The target is UPF0102 protein ALT761_03247 from Alteromonas.

Target sequence: MSVLQGNAAENKAVTYLEEQGLTLRCRNYRTKRGELDIVMQDGDTIVCVEVKFRKKSQYGQAAEFVTMKKLQRIQAAFAFYLLDNNFNPASTPLRIDVIAIDGSDLQWLKNIG

Starting nanobody, numbered sequentially along the chain: EVQLVESGGGVVQPGGSLRLSCAASGFSISNYVLYWYRQAAGIERELIASILPDGDSRYVDSVKGRFTISRDNSENTMYLQMNSLRAEDTGLYYCAANRLSGGFFQPGGYYWGQGTLVTVSS

In silico complex, binder last:
């Protein structure tokens, strides 16, 4: 997937989530162990949002889950994000969501991790 | 039974040093993010440092350059080297562990120690 297509997909995801009442905190937070595509605030919950862009011909796989290896990388980056932003991970509700984009269709999968 | 046991606390003069240990039993720390928290009297616990399974670590600004978190997975132990101690570092120091897979995003998914007291006074 090209960088331009990935950026467009992330922009669409942020816009959609903001329409749902979430607030953007940051994008593309990077560490040596991994990165977070999008970090949103949903009330008291800090949400890491992974964006999946799929061709329409890959219907049926559009909502695939994050792999265990990717999940571990997200978790490691999230631990550092929380410390860097003065959140207490033991008392802050956390969530991983996926936005799957199949052509013009968008699917929001909450709490996949 | 799962336990985290802190040790190494004590009374020290300002500018002094202490090394805290957090020994884990009942589980291997290899796949865990480990943390040091501290709690001054009447205040909520504050996270001060975290360390990943590979040793990569982060600190809050108030301890950067003075404190070093480390881990020895073969000894199942985490450490906090505290240098240039100040009166405001006085408090109860807790270690905590959270597994990188399963439970990481669940409230209460942490193992906690009982704490070790550090007093910085002249």
């Amino acid at each position: 997937m090209s960088v331009l297509q990935g950026n467009a997909a992330e922009n669409k995801a942020v816009t959609y989530l903001e329409e749902q009442g979430l607030t953007l905190r940051c994008r593309n937070y990077r560490t040596k162990r991994g990165e977070l595509d999008i970090v949103m605030q949903d009330g008291d919950t800090i949400v890491c949002v992974e964006v999946k862009f799929r061709k329409k011909s890959q219907y049926g796989q559009a909502a695939e889950f994050v792999t265990m290896k990717k999940l571990q990388r997200i978790q490691a980056a999230f631990a550092f994000y929380l410390l860097d932003n003065n959140f207490n991970p033991a008392s802050t509700p956390l969530r991983i969501d996926v936005i799957a984009i199949d052509g013009s269709d968008l699917q929001w999968l909450k709490n996949i991790g | 039974e799962v336990q985290l046991v802190e040790s190494g606390g004590g009374v020290v003069q300002p500018g002094g040093s202490l090394r805290l240990s957090c020994a884990a039993s009942g589980f291997s720390i290899s796949n865990y993010v480990l943390y040091w928290y501290r709690q001054a009297a009447g205040i909520e616990r504050e996270l001060i440092a975290s360390i990943l399974p590979d040793g990569d670590s982060r600190y809050v600004d108030s301890v950067k350059g003075r404190f070093t978190i480390s881990r020895d997975n073969s000894e199942n132990t985490m450490y906090l080297q505290m240098n240039s101690l100040r009166a405001e570092d006085t408090g109860l120091y807790y270690c905590a562990a959270n597994r990188l897979s399963g439970g990481f995003f669940q409230p209460g998914g942490y193992y906690w120690g009982q704490g070790t007291l550090v007093t910085v006074s002249s």

Every structure and binding outcome here is predicted by computation, and none is measured.

## Variant 1: S101->N, F104->Y, F105->L

All three mutations fall in CDR3. In the starting design, S101 makes a backbone hydrogen bond to target Q75, F104 rests on Q75 and A79, and F105 contacts Q75, F78, L94 and I96. Our model suggests that the combination hinders recognition of the target, so the start remains the working design.

No reliable pose emerges. Leucine may fill the hydrophobic site at position 105 less well, but the three effects cannot be separated.

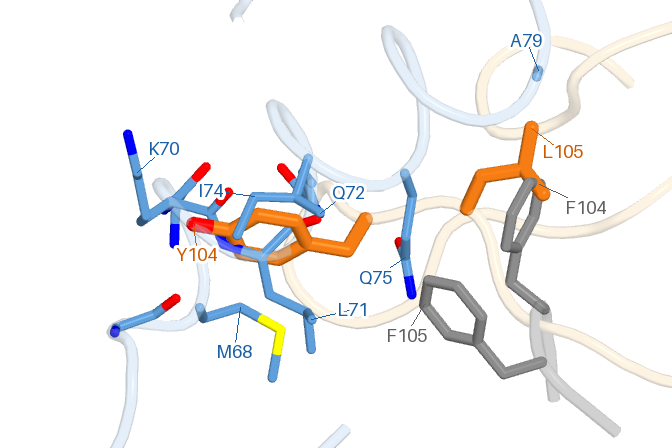
F105->L and F104->Y overlaid on the earlier pose near target L71, Q75 and A79, with old side chains gray, new ones orange and target residues blue. Each close-up shows one of several predicted models, with close polar atoms joined by dashes; the text follows the consensus of the predictions, so the two can differ.

## Variant 2: L52->S

L52 in CDR2 lies against target R33, A76 and F80. The predicted outcome of L52->S is a large loss of engagement, and the mutation is dropped.

The binder can no longer be placed with confidence. A small polar serine probably leaves uncovered the nonpolar helix surface that leucine buries.

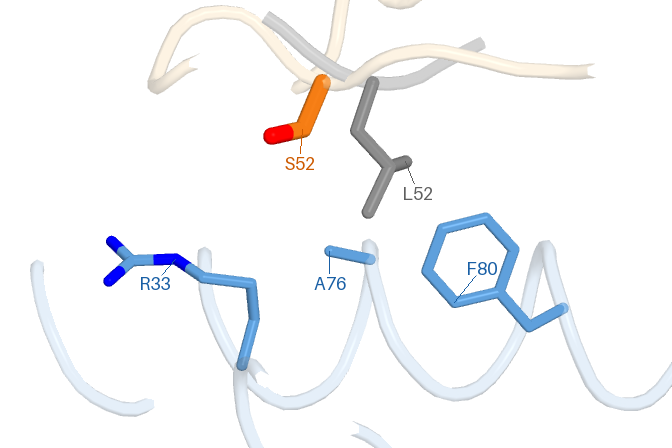
L52->S beside target R33, A76 and F80.

## Variant 3: Y110->I

Y110 in CDR3 covers P89 and A90 in a target loop. Against the working design, the Y110->I variant's predicted binding is judged far worse.

Its pose is uncertain. Isoleucine is hydrophobic, but it is shorter and branches near the backbone, so it may have the wrong shape to lie along this loop.

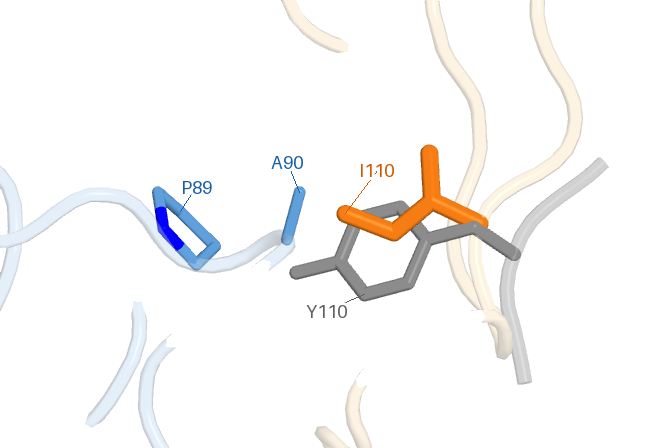
Y110->I beside target P89 and A90.

## Variant 4: S50->I, Y59->F, S101->K

In CDR2, S50 only grazes target F80 and L83, and Y59 grazes L83. In CDR3, S101 has its backbone hydrogen bond to target Q75. After these mutations, the binder is predicted to bind tighter, and all three enter the working design.

I50 now sits against target A79, F80 and L83, while F59 stays marginal and K101 holds no lasting contact. Binder V33 loses target A79, and binder L100 loses both its hydrogen bond and its packing with Q75. Added hydrophobic burial at position 50 plausibly outweighs these losses, though this variant does not isolate it.

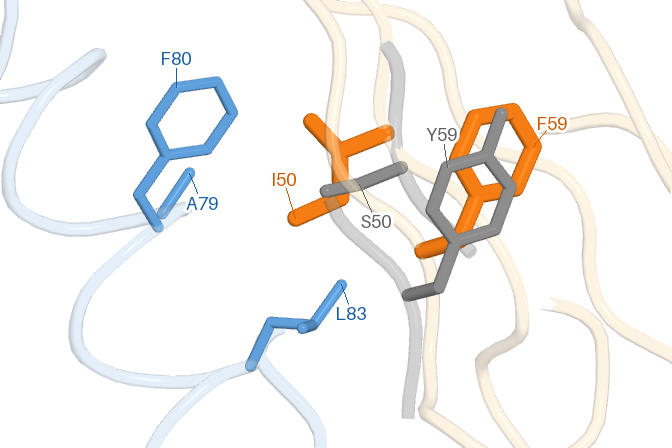
S50->I and Y59->F near target A79, F80 and L83.

## Variant 5: Y110->S

This mutation removes the CDR3 ring that covers target P89 and A90. Our model suggests that Y110->S hinders recognition, and tyrosine stays.

S110 makes no stable contact, probably because it is too short to reach the loop. Binder D56 gains contact with target R33, which evidently does not compensate.

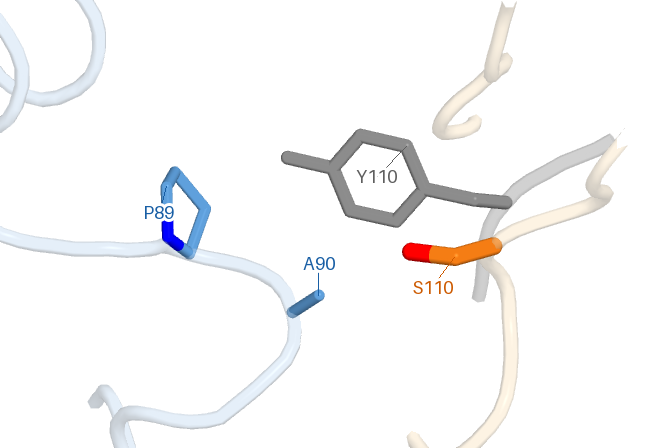
Y110->S near target P89 and A90.

## Variant 6: I50->S

I50, which contacts target A79, F80 and L83, returns to serine while binder F59 and K101 remain. The computed outcome for engagement is a large loss, so I50 is kept.

No dependable pose is found. This single change shows that isoleucine matters in the present background, and supports hydrophobic burial as the source of the gain in variant 4.

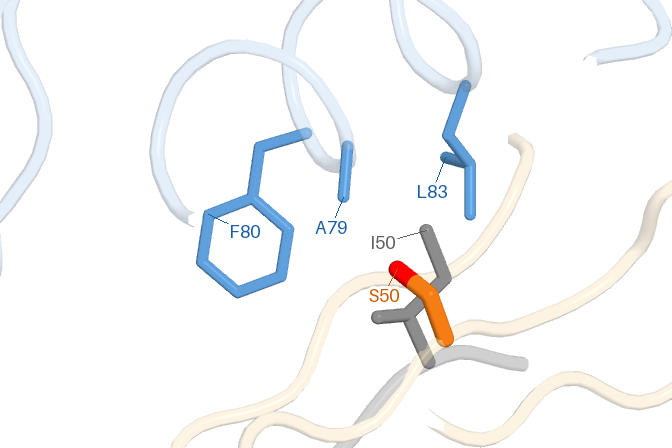
I50->S facing target A79, F80 and L83.

## Variant 7: D54->E, R58->T, F105->M

In CDR2, D54 forms a salt bridge with target R33. R58 forms another with target D84, hydrogen-bonds to Y29 and lies across F80 and L83. F105 in CDR3 contacts target F78, L94 and I96. The variant's modelled binding is judged worse than the working design's.

E54 only brushes R33, T58 keeps F80 and L83 but neither polar link, and M105 retains only L94. Binder I50 also loses F80. In return, binder D56 bridges to R33 and L100 regains target Q75. Lost polar pairing and thinner hydrophobic packing could each explain the decline.

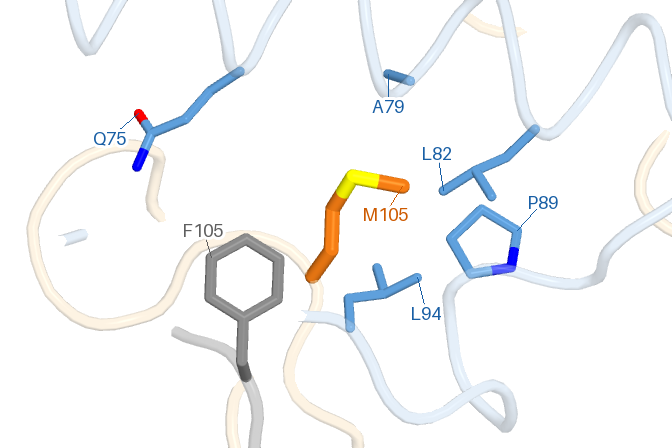
F105->M, with the old binder overlaid on the new pose, near target Q75, A79, L82 and L94.

## Variant 8: I50->M, S57->L, F104->H

In CDR2, I50 meets target A79, F80 and L83, and S57 skims F80. F104 in CDR3 rests on target Q75. After these mutations, the binder is expected to bind much more loosely, and none is kept.

The pose is too uncertain to read contacts. Methionine may fit the helix face less snugly than isoleucine, but either other mutation could contribute.

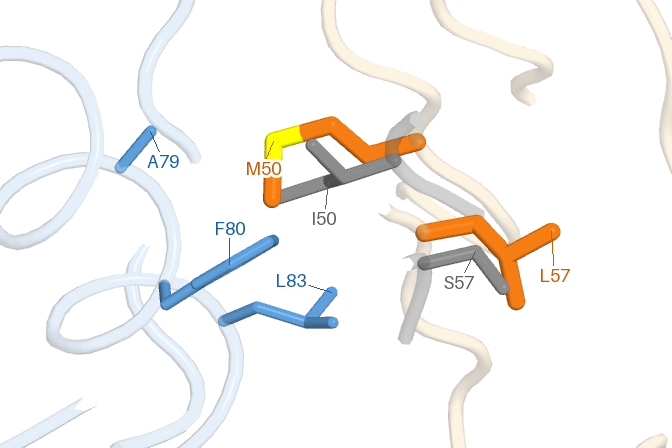
I50->M and S57->L near target A79, F80 and L83.

## Variant 9: L52->K, S57->T, F105->K

Binder L52 covers target A76 and F80, S57 lies at the edge of F80, and F105 meets F78, L94 and I96. Our model suggests that this set strongly hinders recognition.

No trustworthy placement results. Two charged lysines replace residues on nonpolar surfaces, where burying a charge is probably costly. K52 might also be repelled by nearby target R33.

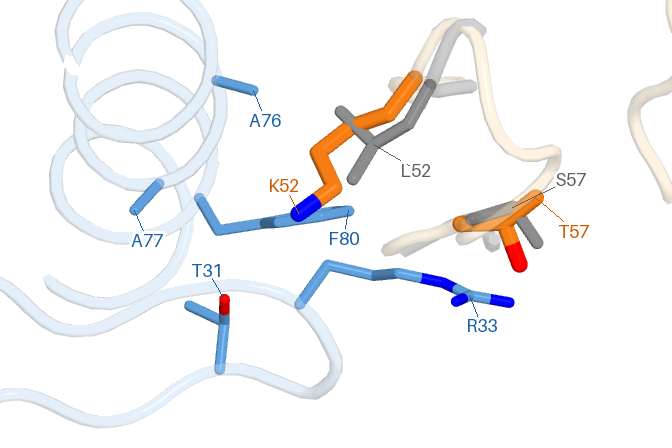
L52->K and S57->T near target R33, A76 and F80.

## Variant 10: D56->Y, F104->T, F105->H

D56 in CDR2 leans on target F80. In CDR3, F104 touches target Q75 and F105 covers F78, L94 and I96. The predicted outcome for engagement is a large loss.

The model finds no convincing pose. A more polar histidine may suit the hydrophobic site poorly, although the changes at 56 and 104 confound that reading.

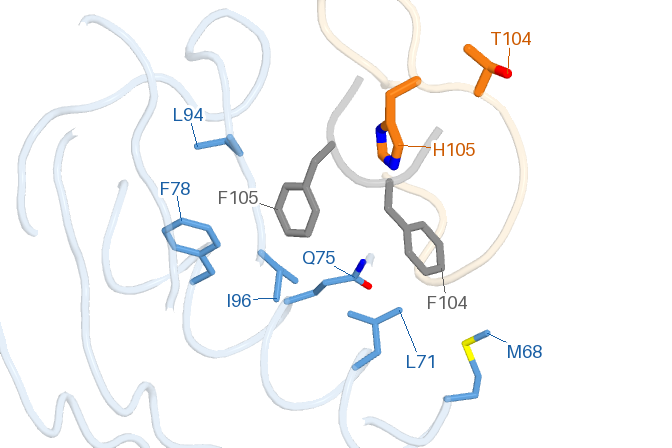
F105->H and F104->T overlaid on the earlier pose near target Q75, F78, L94 and I96.

## Variant 11: D54->Y, D56->F, F104->T

Binder D54 pairs with target R33, D56 touches F80, and F104 touches Q75. Compared with the working design, this variant's predicted binding is judged far worse.

Its contacts cannot be assigned reliably. Both carboxylates near R33 give way to bulky rings, so lost charge pairing and crowding are plausible causes.

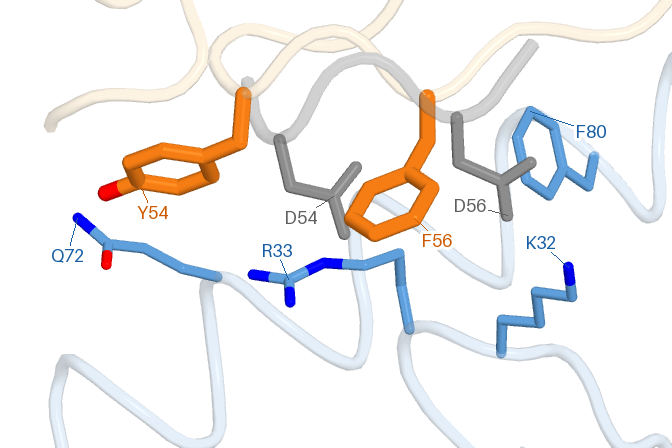
D56->F and D54->Y near target K32, R33, Q72 and F80.

## Variant 12: F104->S

F104, whose ring rests on target Q75, now changes alone. After F104->S, the binder is predicted to bind about as before, and the working design keeps phenylalanine.

S104 has no persistent contact, while binder L100 picks up Q75. The ring appears dispensable, which suggests, without proving, that the other mutations drive the earlier losses involving position 104.

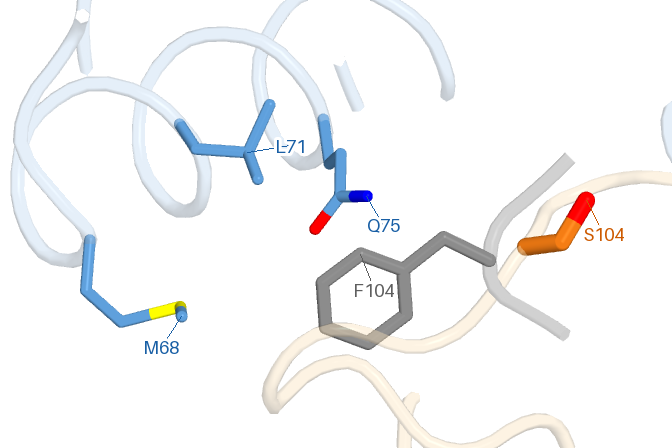
F104->S near target M68, L71 and Q75.

## Variant 13: Y110->M

The CDR3 tyrosine over target P89 and A90 becomes methionine. Our model suggests that Y110->M enhances recognition, and it joins the working design.

M110 touches the same two residues, so the contacts alone do not explain the gain. A long, flexible side chain may follow the loop more closely than tyrosine, with a reach that serine and isoleucine lack.

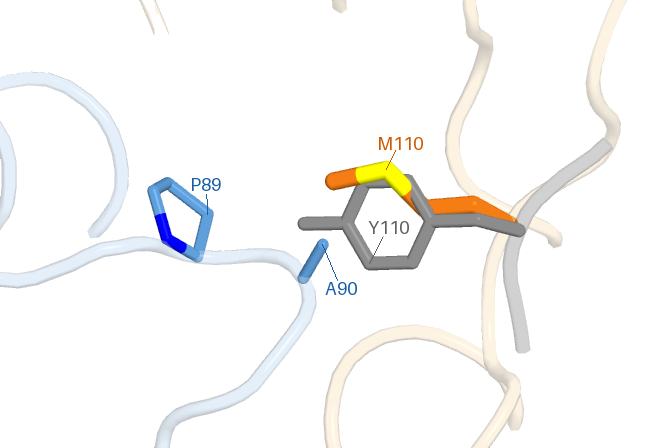
Y110->M against target P89 and A90.

## Variant 14: L52->Y, D56->I, F104->I

In the updated working design, L52 contacts target R33, A76 and F80, D56 contacts F80, and F104 contacts Q75 and F78. The computed outcome of replacing all three is a large loss of engagement.

No pose is well supported. Tyrosine may be too large for the space leucine occupies, and I56 removes a negative charge near R33, but neither effect is isolated.

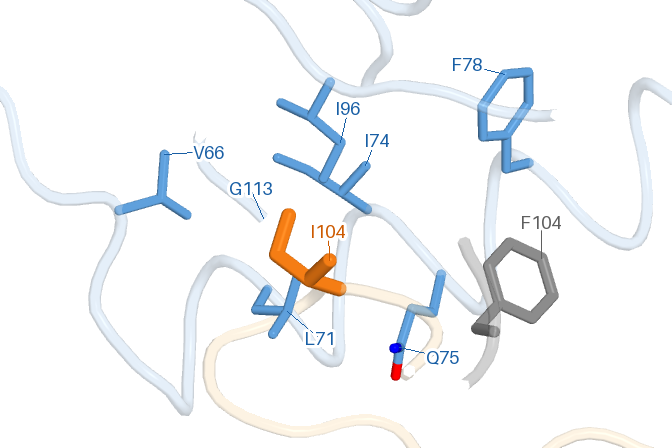
F104->I overlaid on the earlier pose near target L71, Q75, F78 and I96.

## Variant 15: I50->S, R99->P, M110->F

I50 sits on target A79, F80 and L83. In CDR3, R99 has no regular target partner, and M110 covers target P89 and A90. The variant's predicted binding is judged about equivalent, so the working design stands.

S50 only skims its patch, P99 makes no lasting contact, and F110 holds both loop residues. Binder Y37, V60 and P107 gain packing with target N88, L83 and S91, respectively. Since I50->S alone is very costly in variant 6, P99 or F110 may compensate here, perhaps by reshaping CDR3.

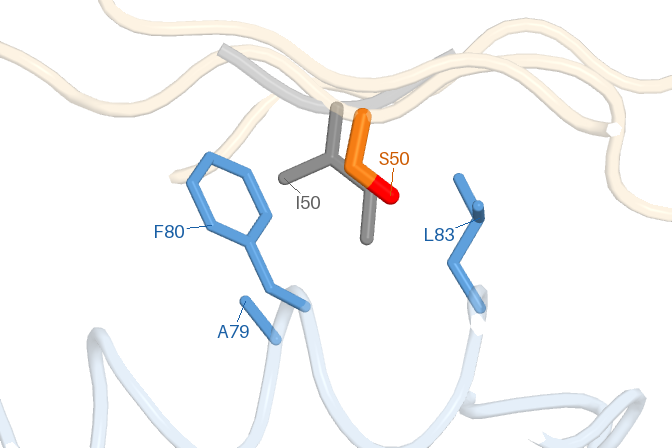
I50->S near target A79, F80 and L83.

## Variant 16: Y35->W

Y35 in CDR1 rests against target P89. After Y35->W, the binder is expected to bind far more loosely, and tyrosine is retained.

W35 keeps P89 and adds target A79, while binder D56 gains a salt bridge with R33. These added contacts do not account for the loss. The larger ring may strain neighboring packing.

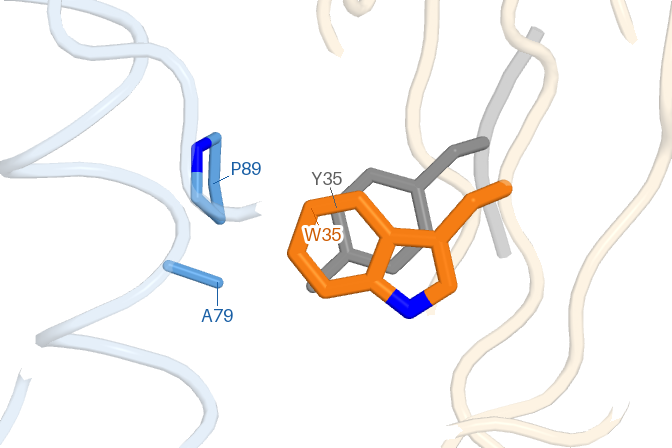
Y35->W beside target A79 and P89.

## Variant 17: K101->G

K101 in CDR3 has no sustained contact with the target. Our model suggests that K101->G greatly enhances recognition, and it enters the working design.

G101 makes a backbone hydrogen bond to target Q75, as the original serine does. Binder L100, Y37 and V60 gain packing with target Q72, N88 and L83, respectively. Binder Y35 lets go of P89, and Y37 loses its packing and hydrogen bond with A90. Glycine's small size and flexibility probably let the loop settle against the helix.

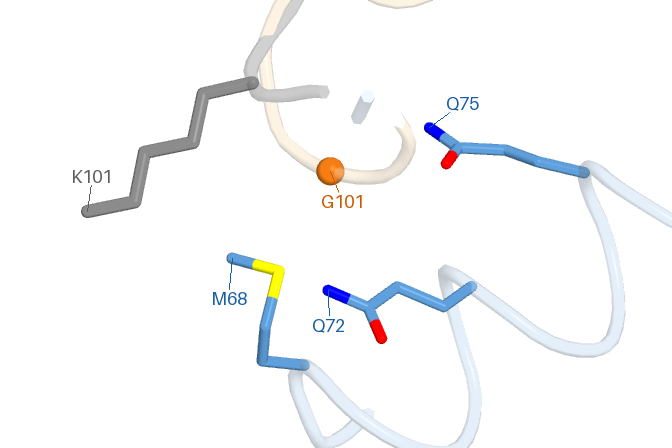
K101->G near target M68, Q72 and Q75.

## The resulting design

Variant 17 is the best design overall, carrying S50->I, Y59->F, S101->G and Y110->M relative to the start. Its predicted binding is far better than the start's, and its interface is modelled with confidence.

Final sequence: EVQLVESGGGVVQPGGSLRLSCAASGFSISNYVLYWYRQAAGIERELIAIILPDGDSRFVDSVKGRFTISRDNSENTMYLQMNSLRAEDTGLYYCAANRLGGGFFQPGGMYWGQGTLVTVSS

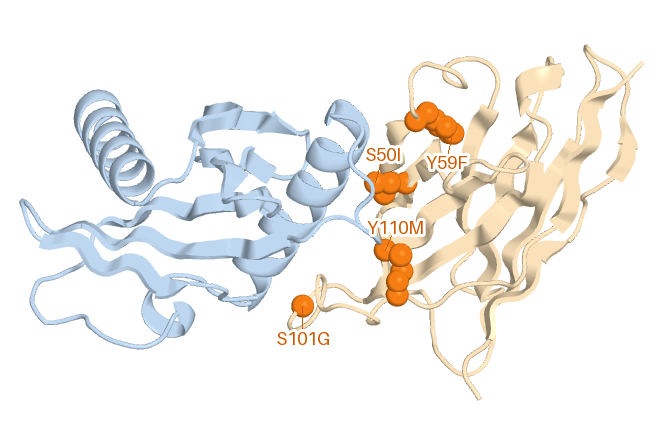
The whole final complex, with the target pale blue, the binder pale orange and side chains that differ from the start as orange spheres.

## What the predictions favor

The predictions favor hydrophobic cover of the target helix at A76, A79, F80 and L83, supplied by medium-sized aliphatic side chains at binder I50 and L52 and supported by framework L47 and V60. Alongside this patch, they favor acidic D54 facing target R33 and long, basic R58 reaching target D84 and Y29. Binder F105 suits target F78, L94 and I96. The evidence for positions 54, 58 and 105 comes only from combined mutations.

Position 101 does best with glycine, whose backbone bonds to target Q75, and position 110 with methionine beside target A90. Framework Y37 and W112 also hold that target loop, at N88 and A90. Position 104 tolerates losing its ring.

The predictions argue against serine at 52, serine at 50 without compensating changes, serine or isoleucine at 110, and tryptophan at 35. More tentatively, they disfavor charges on the hydrophobic patches and aromatic rings in place of the CDR2 aspartates.